The target was a protein-tyrosine-phosphatase from the Bacteroidota/Chlorobiota group.

Target sequence: MIKPNILVICGRNKRRSRTAEHLFKNDDRFNIRSAGLSPQSNRKISENDLNWADLVLVMEGNQKMKIKKIYHYLQLPEIEVLNIPDDYEFMEDELVATLMLEINVVLAAKYNL

Starting binder sequence: MSDEELERAIEKLARGEMTREELIEIAKEFFPEKPDPSSDDAIAAYREYRKRLLAERERRRRQ

Predicted starting complex, target first:
């Protein structure tokens, strides 16, 4: 089975998406990158990221809509909304627990992983 | 459901140990009119299932 490429997006790539990447960076089941939509992001999303990804995970519905608006000219990968609010610090225990649950359920449902 | 069964179910969720088959079975319960639920249906059903388990645990802890 070919490993899926998963792109995880939040606003600034400092807390939610950075935590997700950190948690799963050594998971051999799939490849992971993270990025942010804001110009102030630690790492800003690019077309190369979207062309690389098999699945995009965003934290909020407005982030999905923003990607579709900005990159309307691309054939975008599927975008799944995790519904995780911007209420957490990097690696905060509740954020870690929530990301572990949400990402693993998506992997199981979509890729039987 | 016993207290022990509830805690095991919640722990299984926290470890990410739900299989696709288990997620599909949950989805069939939540969307009984759909004989072949999608992966999106399964994710939606999981979110509601998790919410119900956590709420039940909180209810028991207040007793």
């Amino acid at each position: 089975m070919i490993k899926p490429n998963i792109l995880v997006i939040c606003g600034r790539n400092k807390r939610r998406s950075r935590t997700a990447e950190h948690l799963f960076k050594n998971d051999d089941r799939f490849n992971i990158r993270s990025a942010g939509l804001s110009p102030q992001s630690n790492r800003k999303i690019s077309e190369n990221d979207l062309n690389w990804a098999d699945l995009v995970l965003v934290m909020e519905g407005n982030q999905k809509m923003k990607i579709k608006k900005i990159y309307h000219y691309l054939q975008l990968p599927e975008i799944e909304v995790l519904n995780i609010p911007d209420d957490y610090e990097f690696m905060e225990d509740e954020l870690v627990a929530t990301l572990m649950l949400e990402i693993n359920v998506v992997l199981a449902a979509k890729y039987n992983l | 459901m016993s207290d022990e069964e509830l805690e095991r179910a919640i722990e299984k969720l926290a470890r990410g140990e739900m299989t696709r088959e288990e997620l599909i079975e949950i989805a069939k319960e939540f969307f009984p009119e759909k004989p072949d639920p999608s992966s999106d249906d399964a994710i939606a059903a999981y979110r509601e299932y998790r919410k119900r388990l956590l709420a039940e645990r909180e209810r028991r802890r207040r007793q």

All structures and outcomes described here were predicted computationally, and none was measured in an experiment.

## Mutant 1

The first substitution was Ala42 to Leu, in the binder's third helix, where alanine only grazed target Ala109. It was predicted to be strongly beneficial, and the mutant replaced the starting design as the current lead. Leu42 packed against Ala109, and binder Tyr46 gained contact with target Leu101. The longer nonpolar side chain probably filled space that two facing alanines had left open.

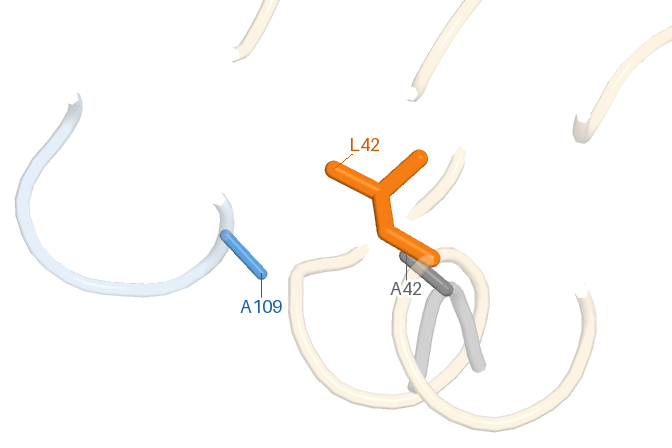
Ala42 to Leu beside target Ala109, with the old side chain gray, the new one orange and the target blue. Each close-up shows one of several predicted models, with close polar atoms joined by dashes; the text counts only contacts that most of the models share.

## Mutant 2

Arg15 to Tyr, in the first helix, came with Arg20 to Trp, in the second. Arg15 brushed target Asn104, while Arg20 lay against target Ala108, Ala109 and Asn112, with hydrogen bonds to the last two. The pair was predicted to be strongly deleterious. No reliable binding mode emerged. Rigid tryptophan may have been unable to reproduce arginine's contacts, though the tyrosine could also have contributed.

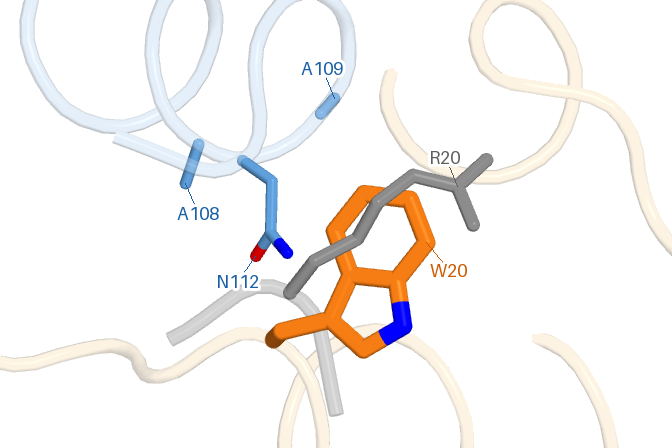
Arg20 to Trp with target Ala108, Ala109 and Asn112.

## Mutant 3

Ile43 to Gln and Arg47 to Glu both altered the third helix. Ile43 packed on target Val106 and Ala109; Arg47 formed salt bridges with target Glu80 and Glu102 and hydrogen-bonded to the Val81 backbone. The prediction was strongly deleterious, and the binder could no longer be placed with confidence. Either substitution might explain this: one put a polar group on a hydrophobic surface, and the other put a negative charge near two glutamates.

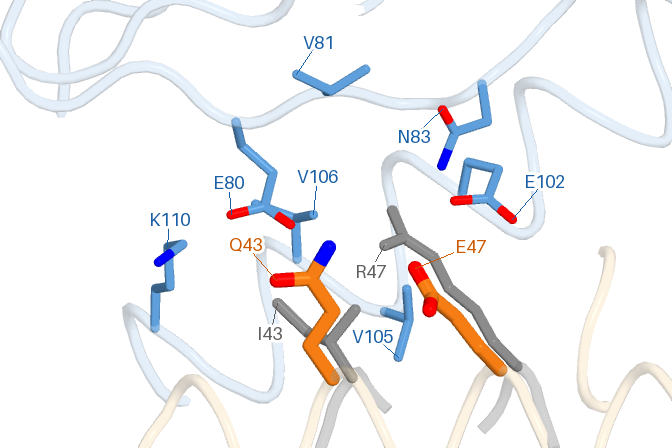
Ile43 to Gln and Arg47 to Glu, overlaid on the earlier pose, near target Glu80, Val81, Glu102 and Val106.

## Mutant 4

Met18 to Glu and Asp36 to Glu changed two loop residues. Met18 lightly touched target Ala108 and Leu113, and Asp36 had no persistent target contact. Together they were predicted to be beneficial, and both passed into the current lead. Glu18 merely grazed Ala108, Glu36 made no lasting contact, and binder Tyr46 lost its packing on target Leu101. These contacts did not explain the gain.

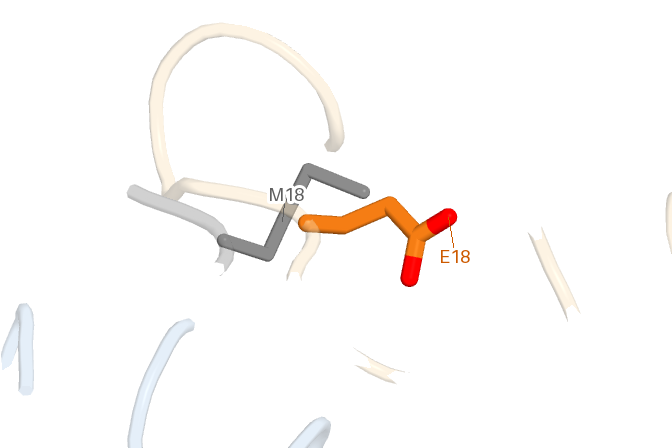
Met18 to Glu, with no target residue near enough to draw.

## Mutant 5

Leu23 to Lys replaced a second-helix residue that rested on target Val105, Ala108 and Ala109. This substitution was predicted to be severely deleterious, leaving no dependable model of the complex. Burying lysine's charge against three nonpolar side chains would probably cost hydration with no compensating salt bridge.

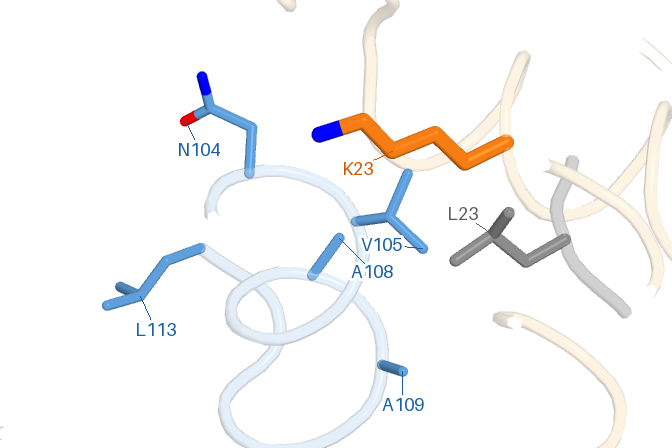
Leu23 to Lys with target Val105, Ala108, Ala109 and their neighbors.

## Mutant 6

Arg20 to Glu was combined with Leu23 to Ala. Both original residues covered target Ala108 and Ala109, with Arg20 also reaching Asn112 and Leu23 reaching Val105. A strongly deleterious effect was predicted, and the binder's placement became uncertain. Glutamate's side chain could not donate arginine's hydrogen bond to the Ala109 backbone, and alanine offered less hydrophobic surface than leucine. Either loss could have mattered.

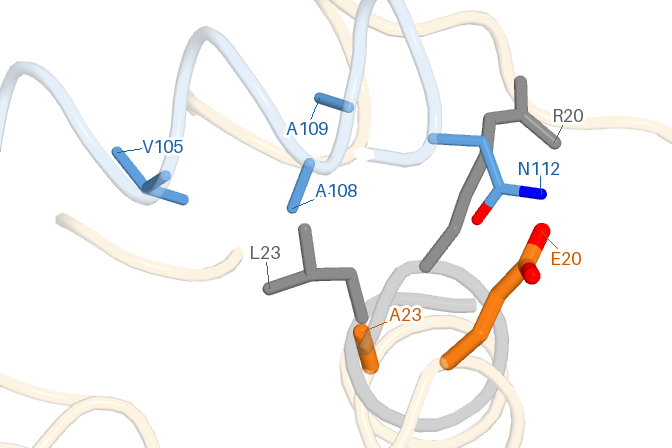
Arg20 to Glu and Leu23 to Ala, overlaid on the earlier pose, with target Val105, Ala108, Ala109 and Asn112.

## Mutant 7

Ala14 to Leu, in the first helix, accompanied Glu18 to Asp. Ala14 barely reached target Leu101, and Glu18 barely reached target Ala108. The combination was predicted to be highly deleterious. Leu14 packed on target Ala97 and Leu101, and binder Ile10 and Leu13 gained contacts, but Asp18 had no steady partner. Meanwhile, binder Arg20 lost its packing on Ala108 and Ala109, and Leu23 its packing on Ala108. The binder seemed to have shifted toward its first helix at the expense of more valuable contacts.

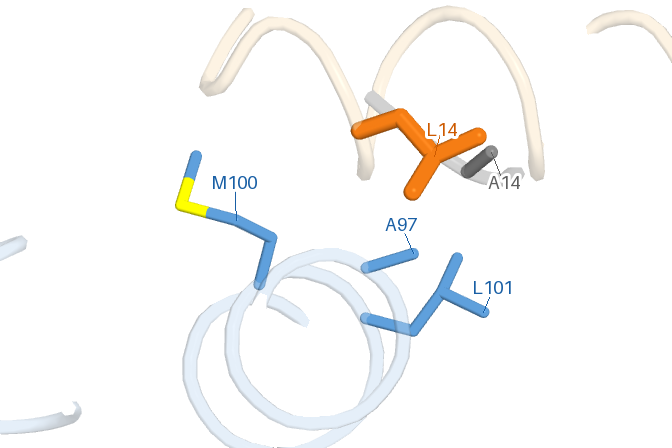
Ala14 to Leu with target Ala97, Met100 and Leu101, the old binder overlaid on the new pose.

## Mutant 8

Tyr46 to Phe and Tyr49 to Val both lay in the third helix. Tyr46 packed on target Val105, whereas Tyr49 made no consistent target contact. This mutant was predicted to be beneficial and became the current lead. Phe46 packed on both Leu101 and Val105 of the target, while Val49 stayed out of contact. A ring without a hydroxyl plausibly suited that nonpolar surface, although this pair alone could not assign the credit.

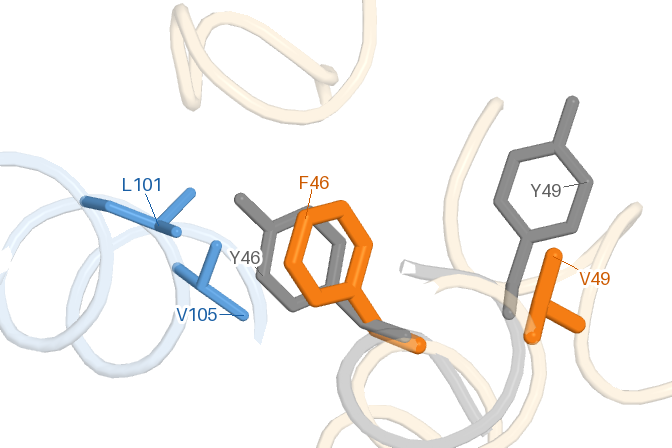
Tyr46 to Phe and Tyr49 to Val with target Leu101 and Val105.

## Mutant 9

Asp40 to Glu and Leu42 to Ile were conservative third-helix substitutions. Asp40 formed a salt bridge with target Lys110, close to the like charges of Glu78 and Glu80, and Leu42 packed on target Ala109. The predicted effect was deleterious. The salt bridge and position 42's packing survived, and binder Ile10 and Leu13 gained contacts. However, binder Arg20 lost its hold on Ala109, and Leu23 left target Ala108. Altered side-chain length or branching may have caused a shift like that in mutant 7.

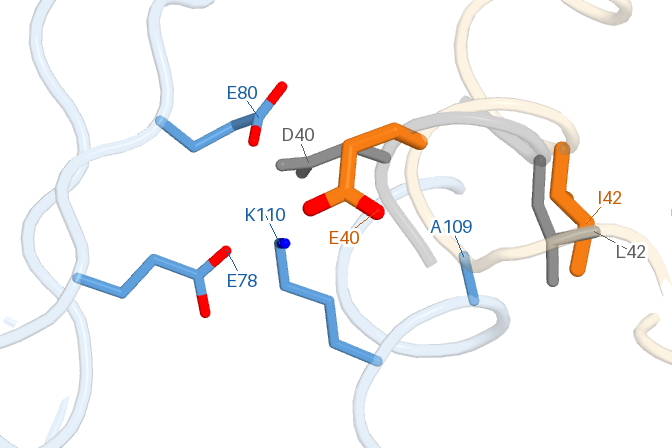
Asp40 to Glu and Leu42 to Ile with target Glu78, Glu80, Ala109 and Lys110.

## Mutant 10

Leu13 to Glu changed a first-helix residue that only skimmed target Leu101. It was predicted to be strongly deleterious. Glu13 skimmed the same residue, so the contacts offered no explanation. Leucine may have supported the binder's own helical packing.

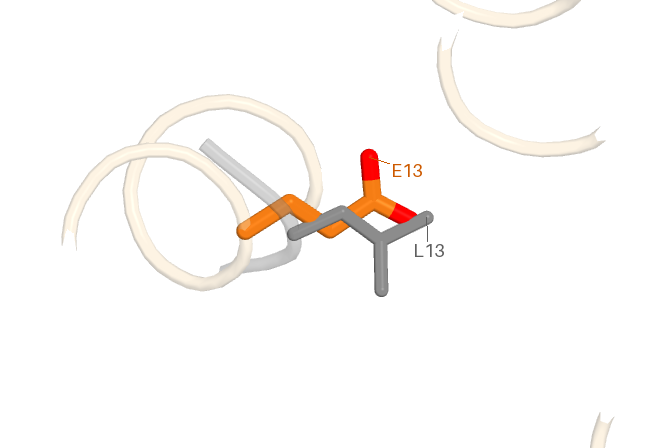
Leu13 to Glu, with no target residue within drawing range.

## Mutant 11

Gly16 to Glu was paired with Phe46 to Trp. The loop glycine lightly touched target Leu101, Asn104 and Val105, and Phe46 packed on Leu101 and Val105. Together, the substitutions were predicted to be severely deleterious. Glu16 pressed against target Met100 and Leu101, while Trp46 kept phenylalanine's partners. A carboxylate beside nonpolar residues, lost glycine flexibility or the larger ring could each have been costly.

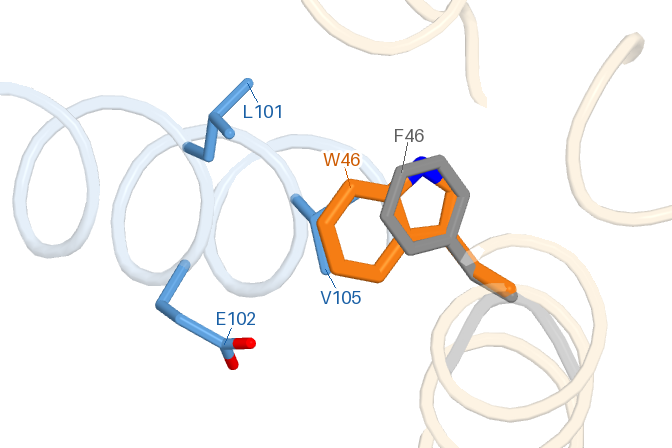
Phe46 to Trp with target Leu101, Glu102 and Val105.

## Mutant 12

Ala14 to Phe came with Arg20 to Asn. Ala14 grazed target Leu101; Arg20 packed on target Ala108, Ala109 and Asn112 and hydrogen-bonded to the Ala109 backbone. The outcome was predicted to be strongly deleterious. Phe14 packed on Leu101, and binder Arg50 gained a salt bridge with target Glu102. Asn20 hydrogen-bonded to both alanine backbones but packed only on Asn112. The new contacts perhaps failed to replace arginine's packing, or bulk at position 14 was itself unfavorable.

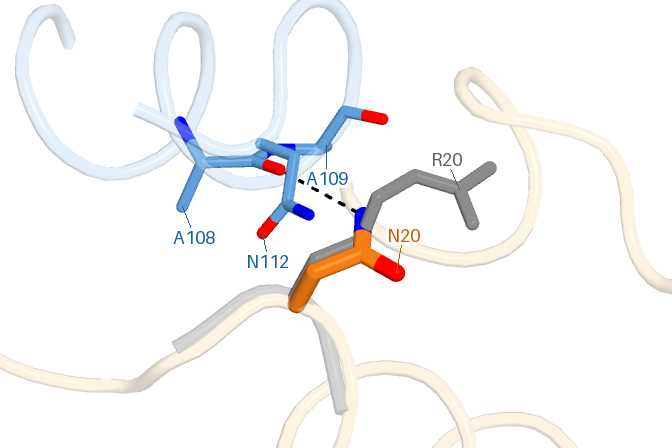
Arg20 to Asn with target Ala108, Ala109 and Asn112.

## Mutant 13

Ile43 to Glu replaced the binder side chain lying on target Val106 and Ala109. The prediction was severely deleterious, with no trustworthy bound arrangement. Made alone, this substitution suggested that position 43 needed a hydrophobic residue, consistent with mutant 3.

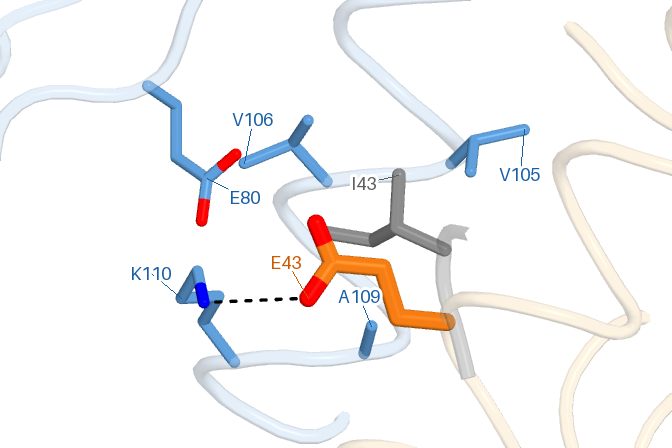
Ile43 to Glu with target Val106, Ala109 and surrounding residues.

## Mutant 14

Leu13 to Tyr revisited the leucine that brushed target Leu101. It was predicted to be highly deleterious, even though Tyr13 packed on target Val105. Since both a charged and an aromatic replacement fared poorly, leucine's shape and nonpolar character may have helped position the binder's helices.

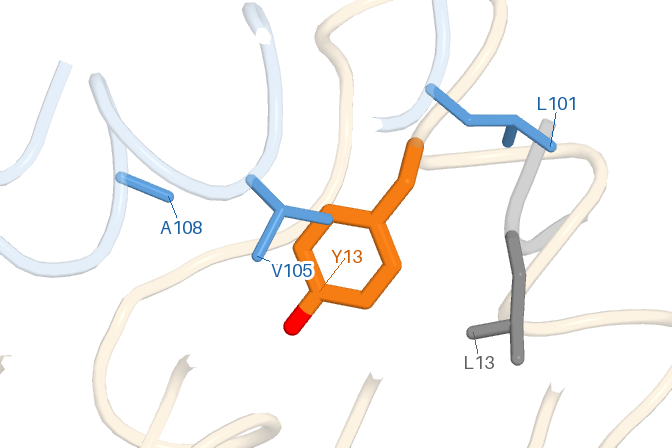
Leu13 to Tyr with target Leu101, Val105 and Ala108, the old binder overlaid on the new pose.

## Mutant 15

Asp40 to His and Ile43 to Lys replaced, respectively, the salt-bridge partner of target Lys110 and the residue covering target Val106 and Ala109. The pair was predicted to be strongly deleterious, and no convincing complex was obtained. Histidine lacked the charge to pair with Lys110, and lysine brought charge to a hydrophobic patch. Mutant 13 made position 43 a likely cause, leaving the effect of His40 unresolved.

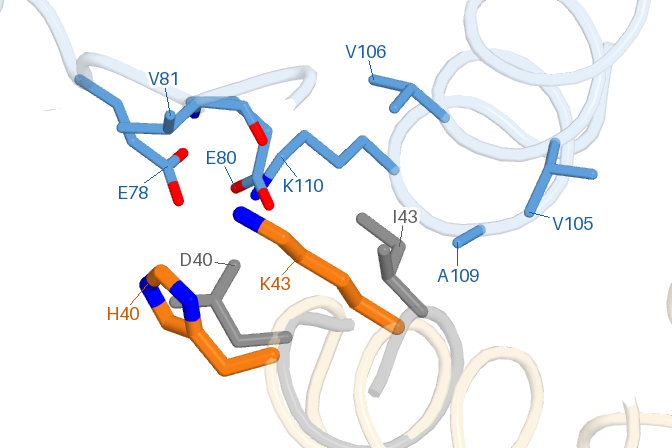
Asp40 to His and Ile43 to Lys, overlaid on the earlier pose, near target Glu78, Glu80, Val106, Ala109 and Lys110.

## Mutant 16

Phe46 to Tyr restored the hydroxyl on the ring contacting target Leu101 and Val105, with binder Val49 retained. This reversal was predicted to be deleterious. Tyr46 kept both contacts, so the cost probably came from the hydroxyl's polarity or bulk. This supported a contribution from Phe46 to the gain in mutant 8.

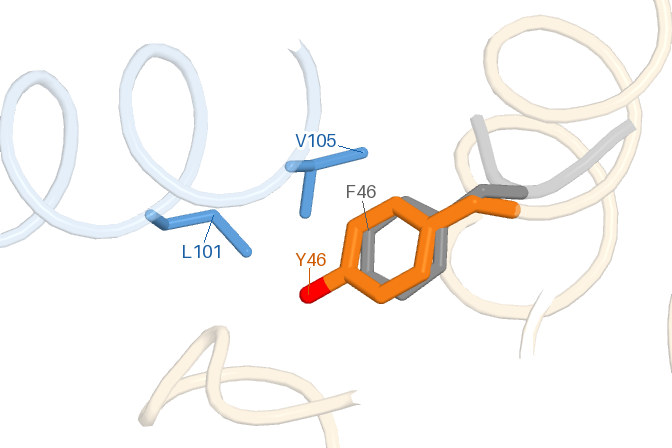
Phe46 to Tyr with target Leu101 and Val105.

## Mutant 17

Phe46 to Trp was now made alone, at the same contact with target Leu101 and Val105. A deleterious effect was predicted. Trp46 retained both partners but, like tyrosine, was larger and more polar than phenylalanine and presumably fitted less well. The heavier loss in mutant 11 suggested that Gly16 to Glu had added its own cost.

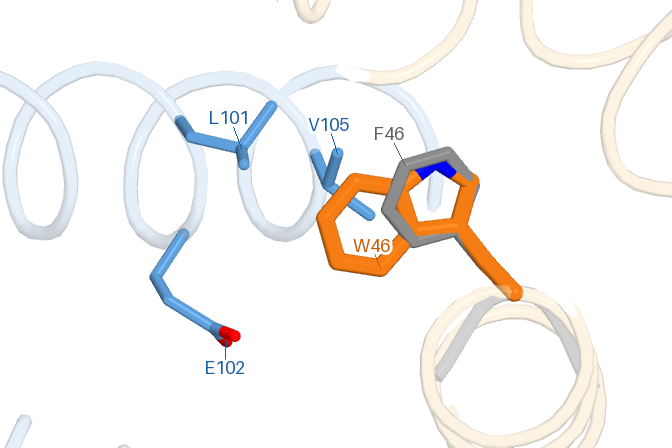
Phe46 to Trp beside target Leu101, Glu102 and Val105.

## What the predictions favored

The best design was mutant 8, carrying Met18 to Glu, Asp36 to Glu, Ala42 to Leu, Tyr46 to Phe and Tyr49 to Val. It was predicted to be far better than the starting design, with a confidently modelled interface.

Final binder sequence: MSDEELERAIEKLARGEETREELIEIAKEFFPEKPEPSSDDLIAAFREVRKRLLAERERRRRQ

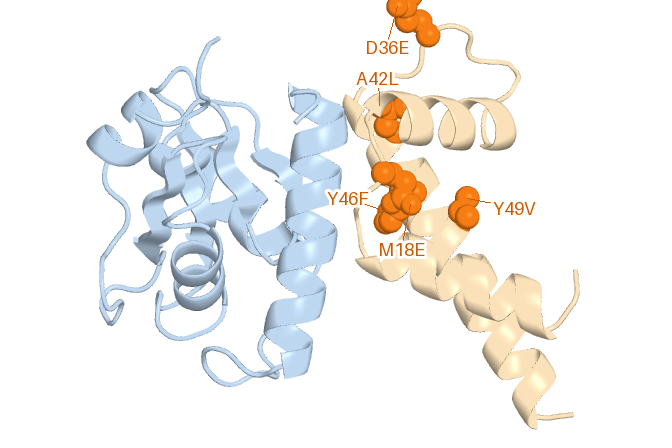
The final complex, with the target pale blue, the binder pale orange and the substituted side chains as orange spheres.

The predictions favored hydrophobic coverage of the target helix bearing Leu101, Val105, Val106, Ala108 and Ala109. Binder Leu23, Leu42 and Ile43 supplied aliphatic packing, while position 46 preferred phenylalanine to tyrosine or tryptophan. Binder Arg50 also rested on target Leu101.

Polar contacts bordered this patch. Binder Arg20 packed on target Ala108, Ala109 and Asn112 and hydrogen-bonded to the Ala109 backbone. Binder Ser39 and Asp40 engaged target Lys110, and binder Arg47 bridged target Glu80 and Glu102. Keeping these appeared prudent, though none was substituted alone.

The predictions disfavored charge at binder positions 23 and 43, replacement of Leu13, and mutants with added bulk at positions 14 or 16. Extra contacts around the binder's first helix were consistently accompanied by poorer predictions, especially worth avoiding where Arg20 and Leu23 lost their packing on target Ala108 and Ala109.